The binder covers a mostly helical surface of the DUF1059 domain-containing protein, where methionine, valine and tryptophan side chains lie among lysines and acidic residues. It is a nanobody (VHH) that meets this surface with its CDR loops and part of its framework.

Target sequence: MKTMTCKELGGQCDQELSAESWDEMVKVMTKHVMEKHPDVAKEMEKMHKQDPQKWGKEMKPKWNAAPDL

Starting nanobody: EVQLVESGGGLVQPGGSLRLSCAASGFTSPPDYMAWYRQAPGKGRELVAGIDDGGRTSYADSVKGRFTISRDNAKNTLYLQMNSLRPEDTAVYYCAALQYDPRYSEISFHWGQGTLVTVSS

The two are predicted to dock like this:
């Protein structure tokens, strides 16, 4: 299990998000953003339409480097 | 090709009820997350309710206790039951879906065209 904040994943708040895998973290983060940060969700939709892997390529190394808790 | 088509909007008096439907097609598997958003004239789009693939729901504070989100995976349809409607619920309501494809590490967002709900005395 690893924990990262919304800000560490490119968002706007200090909410801690935890997941057992990167794929789960992607789902957790996108759900959080859609529910809590509609302006960020609009930006992510625009970015993902242009390059659906851009966010993942930037953030997965941070996930890989994050400590297991 | 993925399509989301909303229906069920209309004119209703305050205190009335409407049920919105969103027919989804073109998905190879059920979406990981689906939601209803709304946009009132001159305002930004706001989340109304969301439901994940495990059935866990969330609601905006302004609609809690009045609206119920649900999904029927067999029919690939998202619903919003709206009760005790108020004039401030007047908006275009949009269906949205999020799908994550772990084979390609891809995230996709899909939006419908919207259905108008007008609550007026």
């Amino acid at each position: 299990m690893k924990t990262m904040t919304c800000k560490e994943l490119g968002g706007q708040c200090d909410q801690e998000l935890s997941a057992e895998s990167w794929d789960e973290m992607v789902k957790v983060m996108t759900k959080h953003v859609m529910e809590k940060h509609p302006d960020v969700a609009k930006e992510m939709e625009k970015m993902h339409k242009q390059d659906p892997q851009k966010w993942g390529k930037e953030m997965k190394p941070k996930w890989n480097a994050a400590p297991d808790l | 090709e993925v399509q989301l088509v909303e229906s069920g909007g209309g004119l209703v008096q305050p205190g009335g009820s409407l049920r919105l439907s969103c027919a989804a097609s073109g998905f190879t598997s059920p979406p990981d997350y689906m939601a209803w958003y709304r946009q009132a004239p001159g305002k930004g789009r706001e989340l109304v309710a969301g439901i994940d693939d495990g059935g866990r729901t969330s609601y905006a504070d302004s609609v809690k206790g009045r609206f119920t989100i649900s999904r029927d995976n067999a029919k690939n349809t998202l619903y919003l039951q709206m009760n005790s409607l108020r004039p401030e619920d007047t908006a275009v309501y949009y269906c949205a879906a999020l799908q994550y494809d772990p084979r390609y590490s891809e995230i996709s967002f899909h939006w419908g065209q919207g259905t108008l709900v007008t609550v007026s005395s």

All structures here are predicted, and changes in binding are judged by a computed interface score, not by experiment. Numbering runs sequentially along each chain rather than following an antibody scheme, and residues belong to the binder unless marked as the target's.

## Candidate 1

Problem: Tyr33 in CDR1 lies against target Lys31 and Met34 and hydrogen-bonds to Glu35. Tyr100 in CDR3 meets target Val26 and Lys27 and hydrogen-bonds to Asp23. What do Y33N and Y100H do?

Solution: The pair is computed to be unfavorable, so the starting design stays. No reliable binding arrangement emerges. Smaller side chains may fail to span the tyrosines' contacts, but neither substitution can be blamed alone.

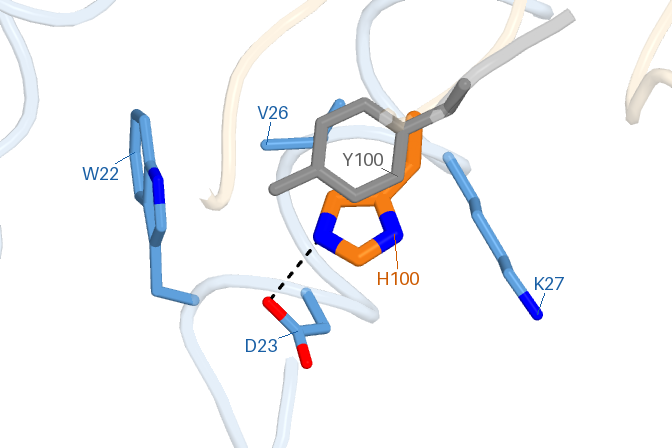
Y100H, with the old side chain gray, the new one orange, and target Trp22, Asp23, Val26 and Lys27 blue. Throughout, dashed lines are the polar contacts of just the one model drawn; the discussion ignores those that don't recur across predictions.

## Candidate 2

Problem: Ile107 in CDR3 nestles against target Val26, His48 and Trp55. How does I107E fare?

Solution: Predicted binding is essentially unchanged, and isoleucine stays. Glu107 rests on target Lys27 and Thr30 instead, while Asp32 loses its salt bridge to that lysine. The flexible glutamate may avoid burying its charge by turning toward polar neighbors.

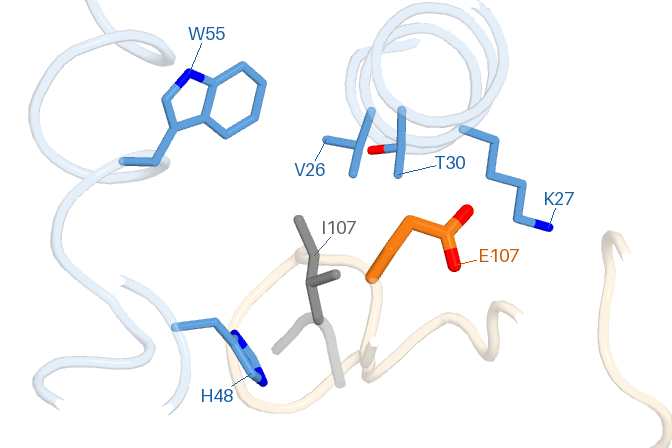
I107E with target Val26, Lys27, Thr30, His48 and Trp55.

## Candidate 3

Problem: Asp32 in CDR1 and Asp52 in CDR2 form salt bridges with target Lys27 and Lys31, respectively. What follows from D32N and D52E?

Solution: The candidate is about level by the score and is not kept. Asn32 only grazes target Lys27, while Glu52 preserves its salt bridge. The charge at 32 seems dispensable, unless added packing masks its loss.

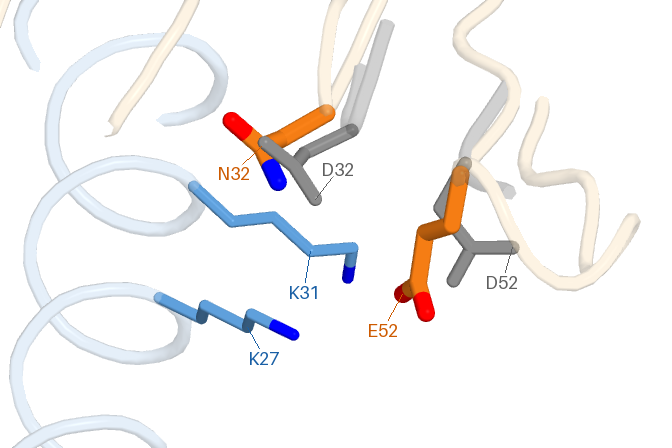
D52E and D32N with target Lys27 and Lys31.

## Candidate 4

Problem: Ser58 in CDR2 hydrogen-bonds to target Glu35, and Tyr104 in CDR3 brushes target Gln53. What happens with S58T and Y104R?

Solution: The modelled interaction gets stronger, making this the best design so far. Thr58 keeps the hydrogen bond and adds packing against target Glu35, plausibly through its extra methyl group. Arg104 makes a backbone hydrogen bond to target Gln53. Either substitution could be responsible.

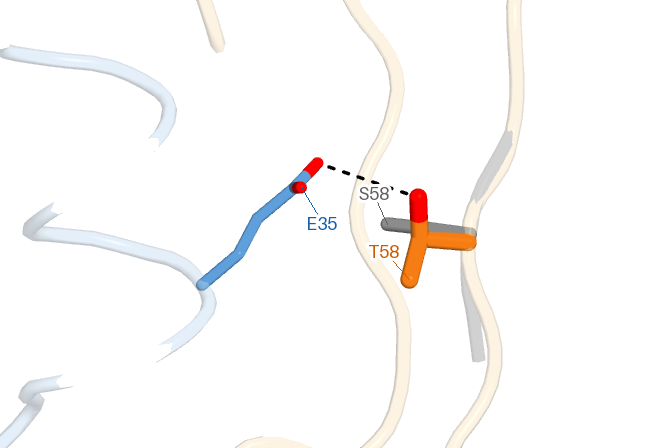
S58T beside target Glu35.

## Candidate 5

Problem: In CDR3, Pro102 scarcely reaches target Asp23, and Ser105 skims target Pro52 and Gln53. How do P102D and S105F compare?

Solution: They bring a predicted loss and are dropped. Phe105 lies on target Gly56, Lys57 and Lys60. Asp102 pairs with target Lys60 but also approaches target Asp23, which loses its hydrogen bond with Tyr100. Charge repulsion and the disturbed tyrosine may outweigh the new contacts.

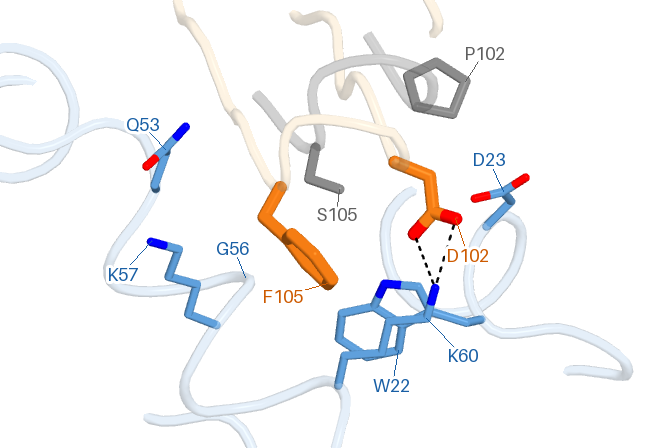
S105F and P102D with target Asp23, Gly56, Lys57 and Lys60.

## Candidate 6

Problem: Ser105 has only glancing contact with target Pro52 and Gln53, and Ser108, also in CDR3, has no consistent partner. What comes of S105D and S108Y?

Solution: Predicted binding is improved, and both join the best design so far. Asp105 hydrogen-bonds to target Trp22, and Tyr108 leans on target Pro52. A carboxylate suits an indole NH and aromatic rings pack well against proline, so either could help steady the loop.

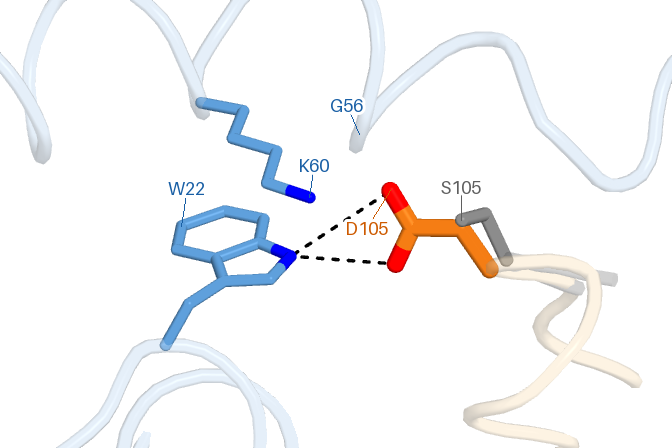
S105D with target Trp22, Gly56 and Lys60.

## Candidate 7

Problem: Arg104 has a backbone hydrogen bond to target Gln53, and Phe109 in CDR3 sits against target Met34, Met44, Glu45 and His48. What do R104Y and F109D change?

Solution: This candidate is inferior by the score and is set aside. Tyr104 retains the backbone bond. Asp109 hydrogen-bonds to target His48 but leaves the methionines, so lost hydrophobic packing is the likelier cause, though it is not isolated here.

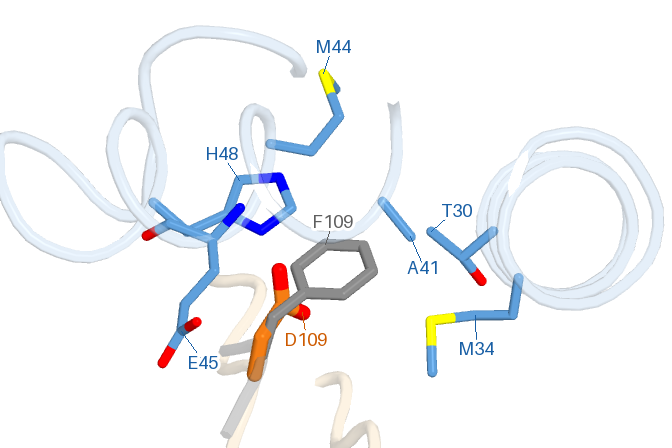
F109D with target Met34, Met44, Glu45 and His48.

## Candidate 8

Problem: Ile107 now contacts target Val26, Thr30, His48 and Trp55, with backbone hydrogen bonds to target His48 and Pro52. What is the effect of I107H?

Solution: The predicted loss is large, so isoleucine remains. His107 hydrogen-bonds to target His48 and still touches target Trp55, but gives up target Val26 and Thr30. A flat, polar ring probably neither fills this site as isoleucine does nor turns away as glutamate can.

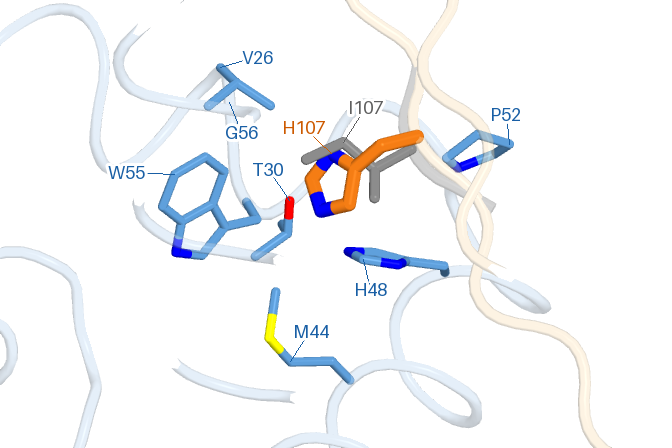
I107H with target Val26, Thr30, His48 and Trp55.

## Candidate 9

Problem: Glu106 in CDR3 rests on target Pro52 and Gln53, and Phe109 on target Met34, Met44, Glu45 and His48. Where do E106Q and F109M lead?

Solution: The modelled interaction holds about steady, and neither is adopted. Gln106 keeps the same partners, and Met109 keeps all but target His48. This suggests that 106 needs no charge and that a flexible hydrophobic chain can serve at 109.

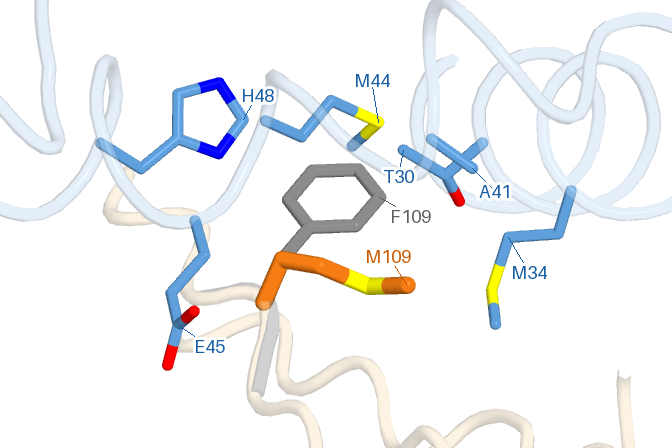
F109M with target Met34, Met44, Glu45 and His48.

## Candidate 10

Problem: Asp53 in CDR2 lightly touches target Lys27, and Asp105 hydrogen-bonds to target Trp22. How does the design respond to D53Q and D105W?

Solution: Predicted binding is sharply reduced, and both aspartates stay. Gln53 finds no lasting partner, while Trp105 trades the hydrogen bond for packing against target Lys60. As with phenylalanine, bulk at 105 may suit the loop poorly, although removing the charge at 53 could also matter.

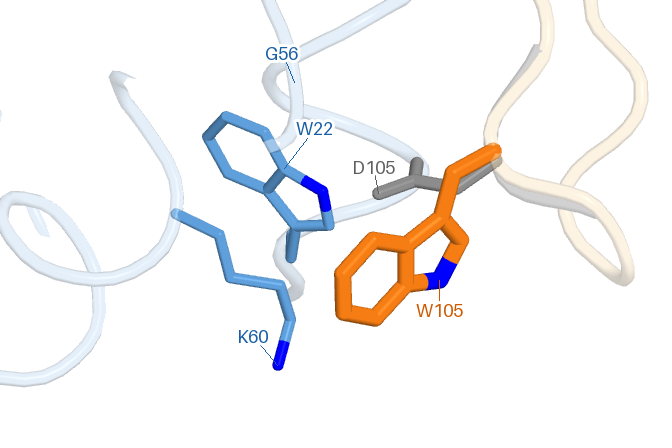
D105W with target Trp22, Gly56 and Lys60.

## Candidate 11

Problem: Tyr33 covers target Lys31 and Met34 and hydrogen-bonds to Glu35, while Phe109 meets target Met34, Met44, Glu45 and His48. What about Y33F with F109W?

Solution: The modelled interaction gets weaker, and the pair is discarded. Phe33 keeps the packing but lacks the hydrogen-bonding hydroxyl. Trp109 extends to target Thr30 and Ala41 and hydrogen-bonds to His48. The missing hydroxyl, crowding by the larger ring, or both may be responsible.

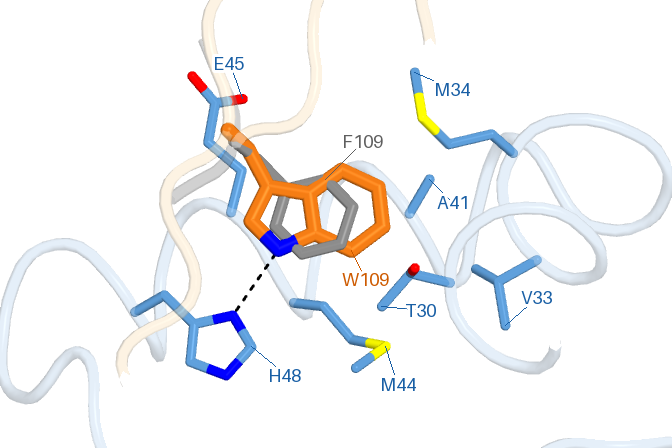
F109W with target Thr30, Met34, Ala41, Met44, Glu45 and His48.

## Candidate 12

Problem: Arg56 in CDR2 holds its positive charge near target Lys31. What does R56T do?

Solution: The substitution is computed to be roughly neutral and is not carried forward. Thr56 removes the like-charge pairing and hardly reaches the lysine. Any repulsion is probably mild, perhaps because both long side chains can move.

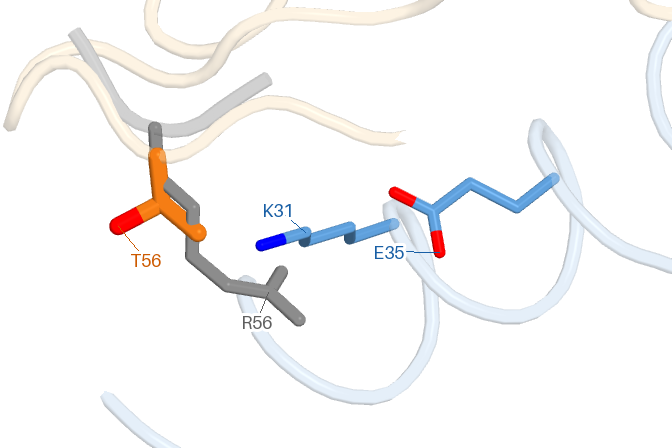
R56T with target Lys31 and Glu35.

## Candidate 13

Problem: Phe109 touches target Glu45 and His48 as well as Met34 and Met44. How does F109R fare?

Solution: It is far inferior by the score, and phenylalanine stays. The nanobody cannot be placed with confidence, so contacts offer no explanation. Together with the aspartate and methionine results, this suggests that the patch disfavors charge of either sign.

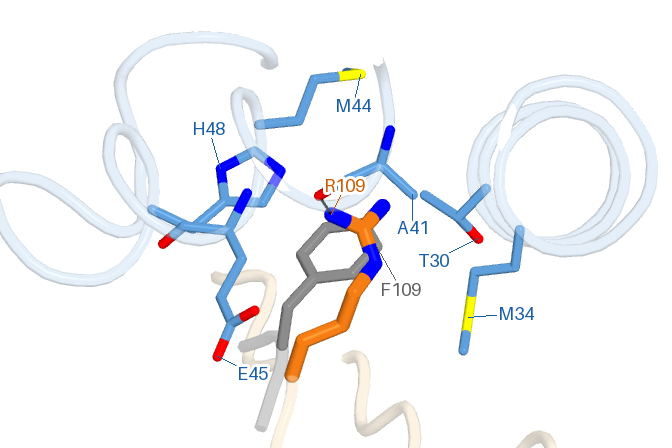
F109R with target Met34, Met44, Glu45 and His48.

## Candidate 14

Problem: Tyr100 lies along target Asp23, Val26 and Lys27, hydrogen-bonding to the aspartate. What results from Y100A?

Solution: Predicted binding is reduced, so tyrosine is retained. Ala100 only just reaches target Val26. Pro102 settles against target Asp23 and Val26, and Asp105 exchanges its bond to target Trp22 for a salt bridge with target Lys60. The tyrosine appears both to supply contacts and to position the loop.

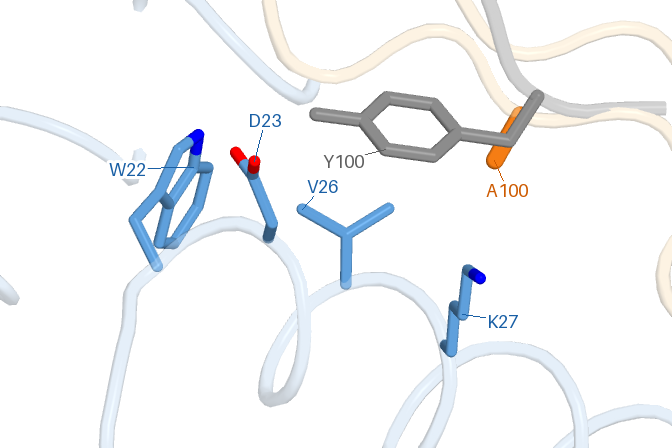
Y100A with target Trp22, Asp23, Val26 and Lys27.

## Candidate 15

Problem: Ile107 sits among target Val26, Thr30, His48 and Trp55. What happens with I107Y?

Solution: The substitution is computed to be strongly unfavorable and is rejected. No dependable model of the complex results. Like histidine, tyrosine may be too broad and rigid for this site.

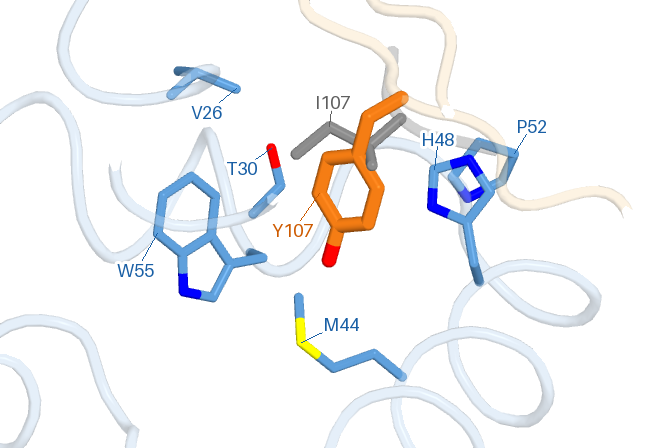
I107Y with target Val26, Thr30, His48 and Trp55.

## Candidate 16

Problem: Leu98 in CDR3 touches target Thr30 and Met34. How does L98F compare?

Solution: It gives a predicted gain and is kept. Phe98 holds those contacts and also reaches target Lys27, while framework Trp111 gains hydrogen bonds to the backbone of target Ala41 and Lys42. Tyr100 and Ile107 give up some packing, but the larger ring probably covers the helix more fully.

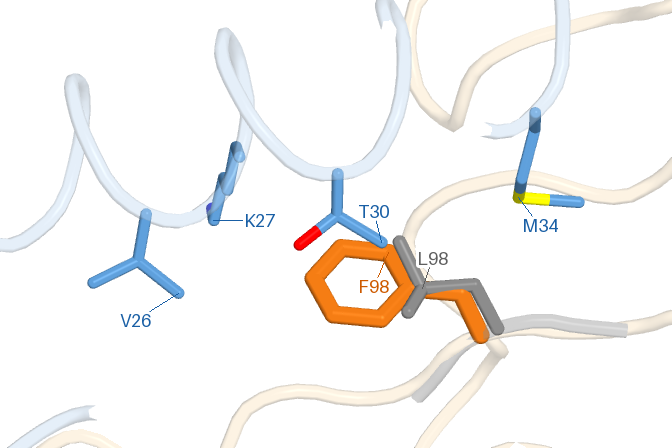
L98F with target Val26, Lys27, Thr30 and Met34.

## What the target wants

The overall best design carries S58T, L98F, Y104R, S105D and S108Y. It is far superior to the start by the score, and its interface is predicted with moderate confidence.

Final nanobody: EVQLVESGGGLVQPGGSLRLSCAASGFTSPPDYMAWYRQAPGKGRELVAGIDDGGRTTYADSVKGRFTISRDNAKNTLYLQMNSLRPEDTAVYYCAAFQYDPRRDEIYFHWGQGTLVTVSS

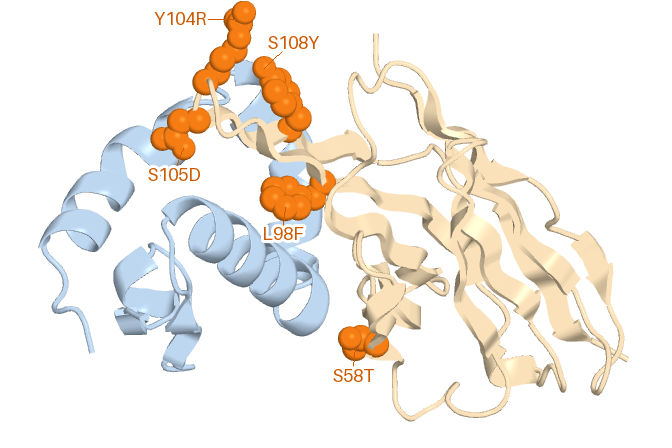
The final complex, with the target pale blue, the binder pale orange and side chains that differ from the start as orange spheres.

The predictions favor a hydrophobic CDR3 core: phenylalanine at 98 over target Thr30 and Met34, isoleucine at 107 against target Val26 and Trp55, and phenylalanine or perhaps methionine at 109 on the target's methionines. Around it, they favor tyrosines that both pack and hydrogen-bond, at 100 toward target Asp23 and, less certainly, at 33 toward target Glu35. Thr58 with Arg104, and Asp105 with Tyr108, are supported only as pairs.

The predictions argue against rings at 107, charge at 109, trimming Tyr100 and, probably, bulky aromatics at 105. They appear more tolerant at 32, 52, 56 and 106, where the polar replacements tried make little difference.